The target is a TetR family transcriptional regulator C-terminal domain-containing protein from Erwiniaceae.

Target sequence: MCRFAPARQYHFRCPALSTLAARLAPLLWARQWVEIMAESARNPALQQTFIASDIAMRQGIAEIIAQGIVAGEFRHDINTDGMTIMLFALVDGLTGRKAINKDFSVEPDLPAFRDTLRRLLC

Starting nanobody, numbered sequentially along the chain: EVQLVESGGGLVQPGGSLRLSCAASGYTFSILATGWYRQAPGKGREFVAAITAGGITNYADSVKGRFTISRDNSKNTVYLQMNSLRAEDTAVYYCAAVTSGYPSKIYWGQGTQVTVSS

Folding the sequences together gives this model.
Amino acid sequence: MCRFAPARQYHFRCPALSTLAARLAPLLWARQWVEIMAESARNPALQQTFIASDIAMRQGIAEIIAQGIVAGEFRHDINTDGMTIMLFALVDGLTGRKAINKDFSVEPDLPAFRDTLRRLLC
Amino acid sequence: EVQLVESGGGLVQPGGSLRLSCAASGYTFSILATGWYRQAPGKGREFVAAITAGGITNYADSVKGRFTISRDNSKNTVYLQMNSLRAEDTAVYYCAAVTSGYPSKIYWGQGTQVTVSS
Repeated sequence: MCRFAPARQYHFRCPALSTLAARLAPLLWARQWVEIMAESARNPALQQTFIASDIAMRQGIAEIIAQGIVAGEFRHDINTDGMTIMLFALVDGLTGRKAINKDFSVEPDLPAFRDTLRRLLC
Repeated sequence: EVQLVESGGGLVQPGGSLRLSCAASGYTFSILATGWYRQAPGKGREFVAAITAGGITNYADSVKGRFTISRDNSKNTVYLQMNSLRAEDTAVYYCAAVTSGYPSKIYWGQGTQVTVSS
């Protein structure tokens, strides 16, 4: 199963994991998201746009996790909503550090990132 | 709690078709994904197909091109159209679903028998 697959084989054996990694990777480059979060915290005019975008992104990720659970790829004891929140917290933290420190390097195909997702979900 | 009820099973000749239904009720959360598993006598339960709320589908290799999963949100129902049935497809078919909320567990239906025989 996905838990013991070699990293180079995740795409063939772990389609939900591969889809999840591919969906989260672009968010690591979303520097604008950090700026929107900060302004939305103090500007009511922007809050509804932020909340709507956040809900839509979280729904998409939750559906991929649920697909993996139903297909037997991911553990059946995952709290889907809770896991989604944790994954966005991880991505937001990485994006925030990258937005401030131009030398901070997080590549979407970084083996540690993918291995972390595997260990959390499988 | 979520309740899943399968229907549409029965006896069919090889090469025939059946359409299974999985109706969901009794929930206060969104269903994020629904799928079908099957279990033949003396074997483990195996994945057949799944569909997400957004319409993304996934199939086991053994059924690709023969089975189609679909959903009707107005009826809270997921369908499995099974074409070109073979003796090897004989099994009890179970619906499974994952909802939003906590705890997020797979919920299972009672199963419906599909028998492919001459």

All structures and binding effects described here are computed, not measured.

## Variant 1: G54I

Problem: Is the G54I variant predicted to bind better than, worse than, or the same as its parent, the starting nanobody?

Solution: Worse. In the binder's CDR2, the Gly54 backbone hydrogen-bonds to the target's Glu63. With isoleucine, no reliable bound arrangement emerges. A branched side chain may crowd this close approach, so Gly54 stays.

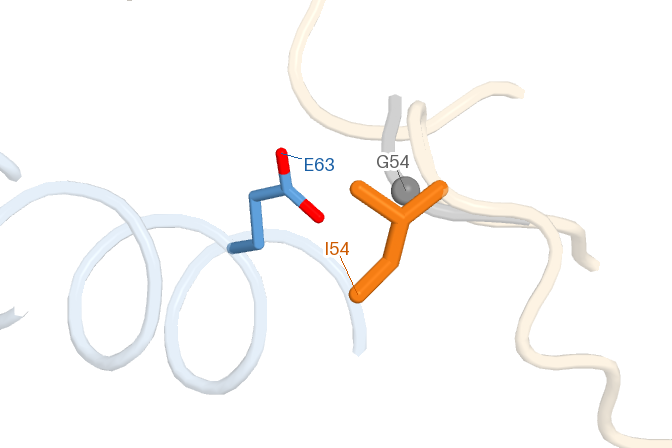
G54I beside target Glu63, with the old side chain gray, the new one orange and target residues blue. The close-ups each come from a single predicted structure, whose polar contacts are dashed; the description keeps to bonds found in a majority of the models.

## Variant 2: Y102G

Problem: Is complex formation predicted to be favoured or disfavoured by Y102G?

Solution: Favoured. Tyr102 in CDR3 only grazes the target's Asn79, and glycine makes no lasting contact. However, binder Ser100 gains a hydrogen bond to target Asp81, and binder Ser104 gains one to the Asn79 backbone. Losing the ring probably lets the loop settle. This variant becomes the parent.

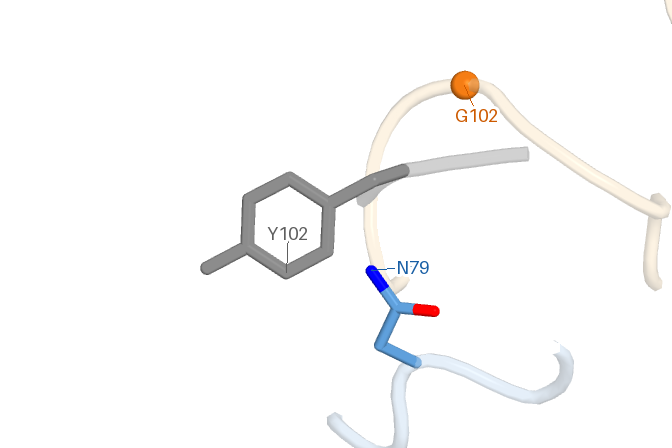
Y102G beside target Asn79.

## Variant 3: L32W

Problem: Does L32W send predicted binding up, down, or leave it flat?

Solution: Down. Leu32 in CDR1 rests against the target's Ala62, Ala66 and Thr80. Tryptophan keeps both alanines, reaches Gln59 and Glu63 and hydrogen-bonds to Asp81, but loses Thr80. Despite the wider reach, leucine seems to fit this patch better.

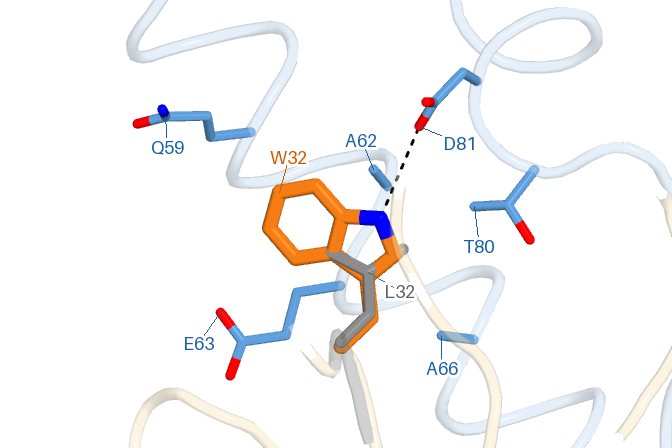
L32W among target Gln59, Ala62, Glu63, Ala66, Thr80 and Asp81.

## Variant 4: S104F

Problem: Is the S104F variant predicted to bind better than, worse than, or the same as the parent?

Solution: Far worse. Ser104 in CDR3 lies against Asp77 and Asn79 in a target loop, hydrogen-bonding to the Asn79 backbone. Phenylalanine leaves the complex without a dependable placement, plausibly because a ring with no hydroxyl suits this polar loop poorly.

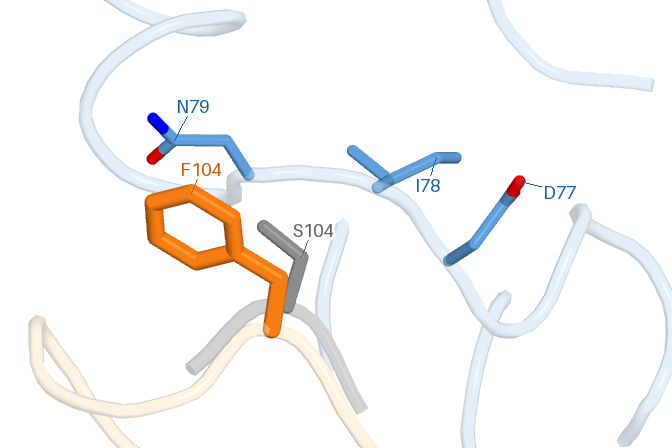
S104F beside target Asp77, Ile78 and Asn79.

## Variant 5: S104R and K105R

Problem: Do S104R and K105R together favour or disfavour the modelled complex?

Solution: They strongly disfavour it. In the parent's CDR3, Ser104 bonds to the target's Asn79 backbone and Lys105 brushes the target's His76. Arginine might seem a good partner for the nearby target Asp77, yet the variant finds no convincing fit. The two edits' effects cannot be separated.

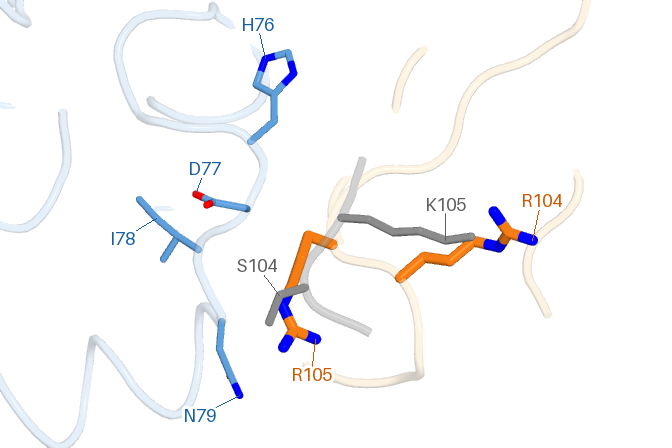
S104R and K105R beside target His76, Asp77, Ile78 and Asn79.

## Variant 6: A53Y and S100E

Problem: Up, down, or flat: where does predicted binding go with A53Y and S100E?

Solution: Down. Position 53 in CDR2 only skims the target's Glu63 with either side chain, though binder Thr52 gains contact there. In CDR3, Glu100 replaces serine's hydrogen bond to target Asp81 with a nearby like charge, and binder Gly101 also loses its bond to Asp81. Repulsion is a likely cause, but this pair alone cannot establish it.

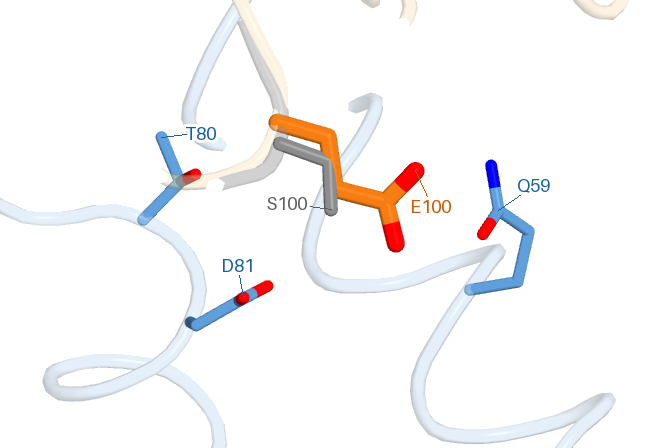
S100E near target Gln59, Thr80 and Asp81.

## Variant 7: G101F

Problem: Is G101F expected to make binding better, worse, or the same?

Solution: Much worse. Gly101 in CDR3 hydrogen-bonds through its backbone to the target's Asp81. With phenylalanine, the binder's position on the target becomes uncertain. The loop may need glycine's small size or flexibility to make that bond.

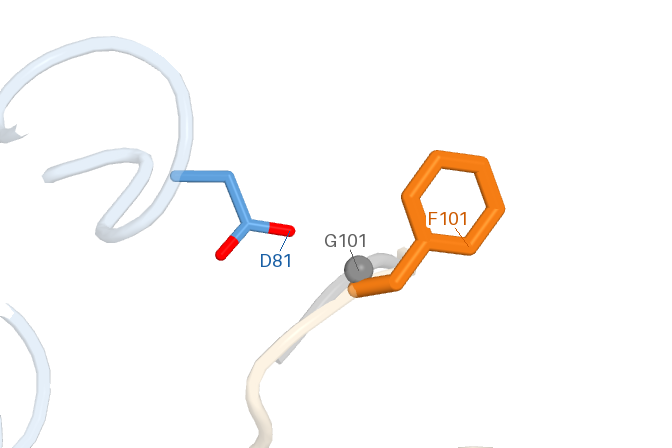
G101F beside target Asp81.

## Variant 8: L32Y

Problem: Is complex formation predicted to be favoured or disfavoured by L32Y?

Solution: Disfavoured. Tyrosine keeps this CDR1 leucine's contacts with target Ala62, Ala66 and Thr80, and adds Gln59, Glu63 and a hydrogen bond to Asp81. But the binder's Ser100 and Ser104 lose their hydrogen bonds, and its Ala33 loses target Val70. As with tryptophan, a large ring seems to cost more than it adds.

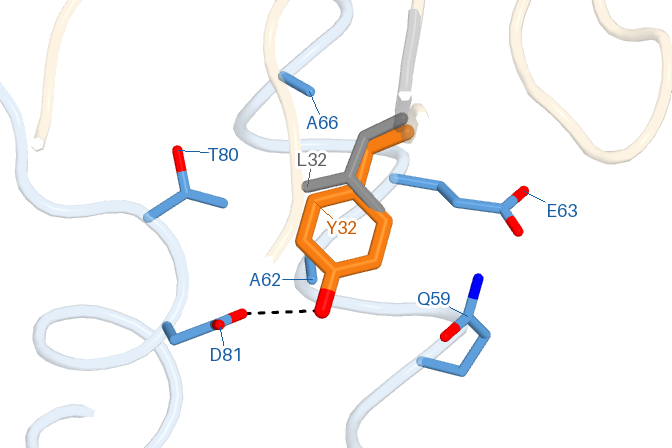
L32Y among target Gln59, Ala62, Glu63, Ala66, Thr80 and Asp81.

## Variant 9: S104Y

Problem: Does S104Y move predicted binding up, down, or leave it flat?

Solution: Down. This CDR3 tyrosine touches target Asp77, Ile78 and Asn79, and hydrogen-bonds to Asn79 in place of serine's bond to its backbone. Binder Thr52 and Ile56 gain contacts, but binder Gly101 loses its Asp81 bond and Ala33 loses target Val70. The hydroxyl may explain why tyrosine fares less badly than phenylalanine, though serine still leads.

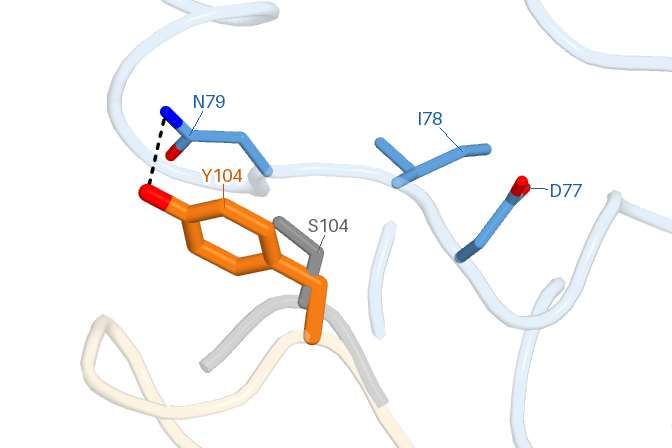
S104Y beside target Asp77, Ile78 and Asn79.

## Variant 10: T52W

Problem: Is the T52W variant predicted to bind better than, worse than, or the same as the parent?

Solution: Far worse. Thr52 in CDR2 sits against Gln67 on a target helix. Tryptophan yields no trustworthy model of the complex, suggesting there is too little room for its double ring.

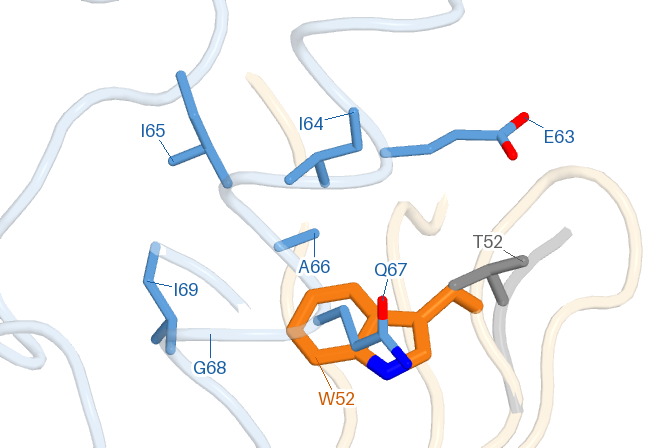
T52W, overlaid on the parent's pose, beside target residues Glu63 through Ile69.

## Variant 11: A33V

Problem: Does A33V favour or disfavour the modelled complex?

Solution: It disfavours it. Ala33 in CDR1 meets the target's Ala66 and Val70, and valine keeps both while adding Gln67. The contacts do not explain the decline, though the extra bulk may strain an already close fit.

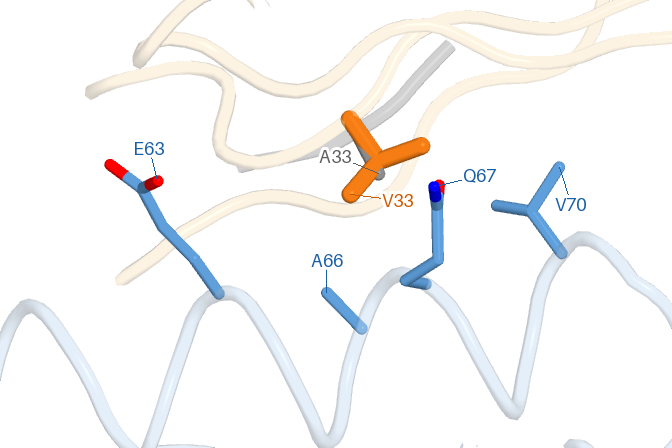
A33V near target Glu63, Ala66, Gln67 and Val70.

## Variant 12: G101L

Problem: Up, down, or flat: how does G101L affect predicted binding?

Solution: Sharply down. The parent's CDR3 backbone bonds to target Asp81 here, whereas the leucine variant has no well-defined binding position. Aliphatic and aromatic replacements fare alike, supporting the idea that this site needs glycine's compactness or flexibility.

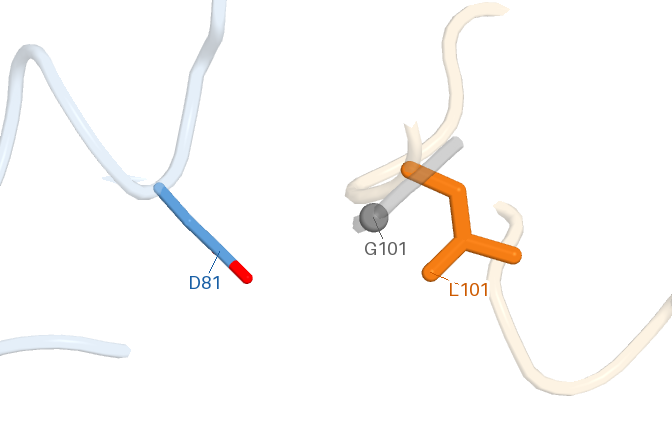
G101L beside target Asp81.

## Variant 13: A53Y

Problem: Is A53Y alone expected to make binding better, worse, or the same?

Solution: Better. Where this CDR2 alanine hardly reaches the target's Glu63, tyrosine lies against it, as binder Leu32 and Thr52 now do too. Binder Ala33 trades target Val70 for Gln67, and Ser104 loses its packing against target Asn79. Fuller coverage of Glu63 probably drives the gain, and the result points to S100E as the liability in variant 6. This is the new parent.

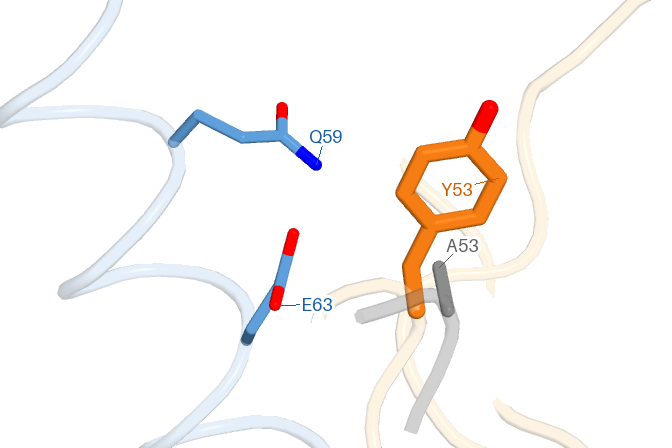
A53Y near target Gln59 and Glu63.

## Variant 14: I56L and N58D

Problem: Is complex formation predicted to be favoured or disfavoured by I56L with N58D?

Solution: Favoured. In CDR2, Leu56 keeps isoleucine's backbone hydrogen bond to the target's Gln67. Asn58 only brushes target Pro15, Gln67 and Ala71, whereas Asp58 forms a salt bridge with target Arg8. Binder Ala33 loses its Gln67 contact. The charge pair is an appealing explanation, but neither edit is tested alone. Both pass into the parent.

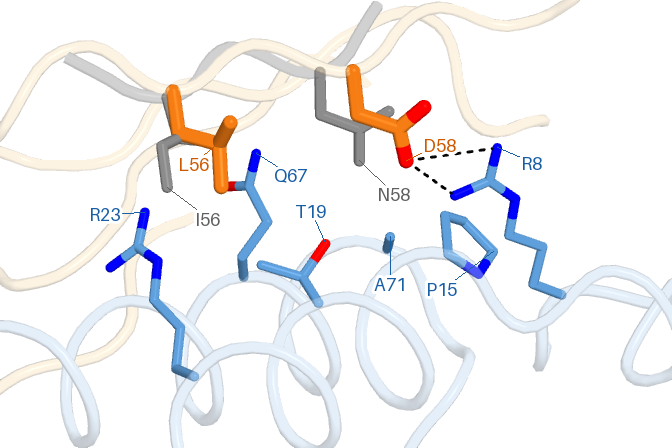
I56L and N58D near target Arg8, Pro15, Thr19, Arg23, Gln67 and Ala71.

## Variant 15: T52I and S104F

Problem: Do T52I and S104F send predicted binding up, down, or leave it flat?

Solution: Far down. In this parent, Thr52 in CDR2 touches target Glu63 and Gln67, while Ser104 in CDR3 touches Asp77 and hydrogen-bonds to the Ile78 backbone. The variant has no credible docked arrangement. S104F alone has that effect in variant 4, so little can be inferred about T52I.

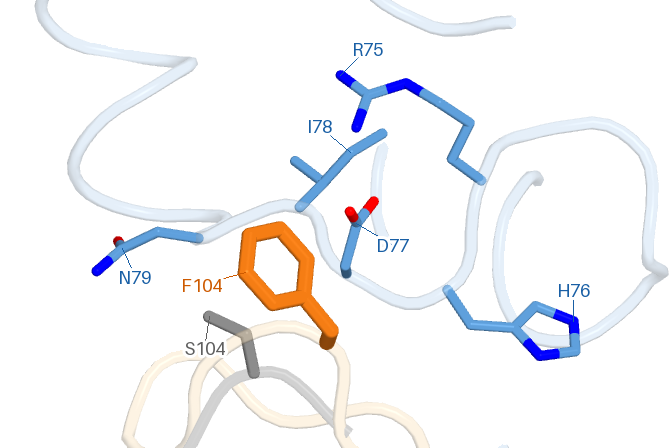
S104F, overlaid on the parent's pose, beside target residues Arg75 through Asn79.

## Variant 16: V98I and T99S

Problem: With V98I and T99S, is predicted binding better, worse, or the same?

Solution: Worse. In CDR3, Ile98 covers the same target residues as valine: Ala66, Ile69 and Val70. Ser99 gives up threonine's faint contact with target Thr80. Binder Ser100 loses its bond to target Asp81, and Ser104 its contact with Asp77. Either edit could be shifting the loop.

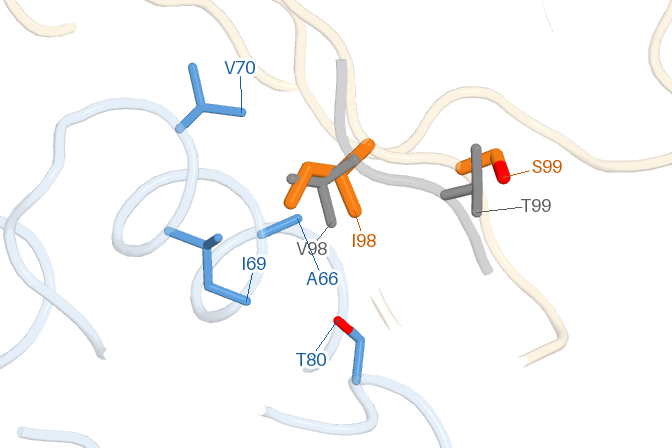
V98I and T99S near target Ala66, Ile69, Val70 and Thr80.

## Variant 17: T34D and Y53V

Problem: Do T34D and Y53V together favour or disfavour the modelled complex?

Solution: Neither; predicted binding is about the same. Position 34 in CDR1 only grazes the target's Val70 as threonine or aspartate. In CDR2, valine rests against target Glu63 as tyrosine does, so a ring may be unnecessary, although the edits could offset each other. The parent is kept.

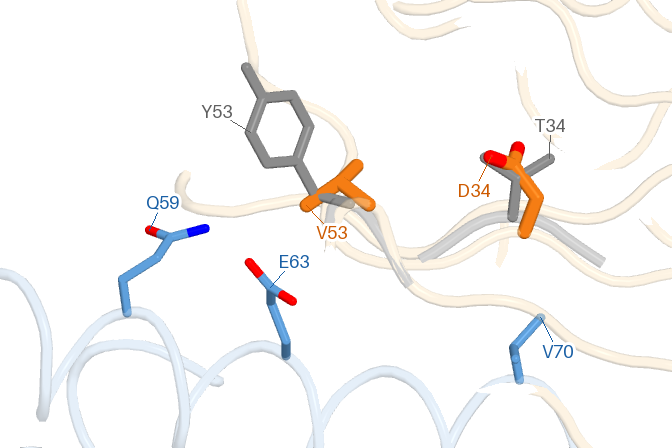
T34D and Y53V near target Gln59, Glu63 and Val70.

## What the target wants

The best design is variant 14, which carries A53Y, I56L, N58D and Y102G and is predicted to bind far better than the starting nanobody.

Final sequence: EVQLVESGGGLVQPGGSLRLSCAASGYTFSILATGWYRQAPGKGREFVAAITYGGLTDYADSVKGRFTISRDNSKNTVYLQMNSLRAEDTAVYYCAAVTSGGPSKIYWGQGTQVTVSS

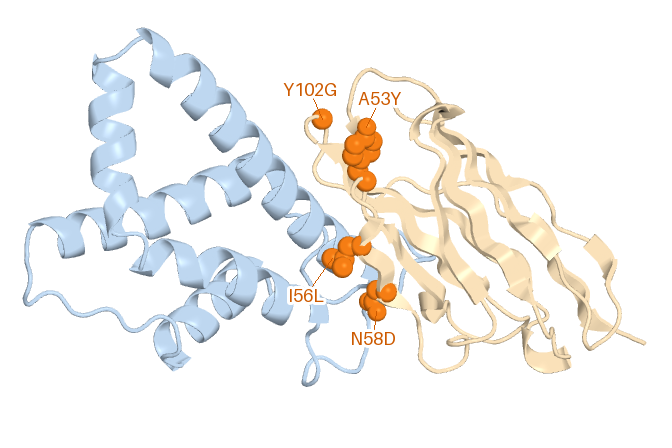
The final complex, with the target pale blue, the binder pale orange and side chains that differ from the start as orange spheres.

The predictions favour modest nonpolar side chains over the target helix bearing Ala62, Ala66, Ile69 and Val70. The binder supplies Leu32, Ala33, Val98 and Ile106 there, while its framework Tyr37 bonds to the target's Val70 backbone and Phe47 covers Arg8 and Ala71.

Around target Glu63 and Gln67, they favour the binder's compact Thr52, a side chain larger than alanine at 53, and backbone hydrogen bonds from Gly54 and Leu56. The best design also pairs binder Asp58 and Asp61 with target Arg8 and Arg13.

Along target Asp77 to Asp81, they favour small CDR3 residues: Ser100 and Gly101 bonding to Asp81, Ser104 bonding to the loop backbone, and glycine rather than tyrosine at 102.

The predictions argue against large rings at binder positions 32, 52 and 104, valine at 33, bulky replacements for Gly54 or Gly101, and probably a negative charge at 100. Extra contacts at one position are no guarantee of better predicted binding, especially when CDR3 loses hydrogen bonds in exchange.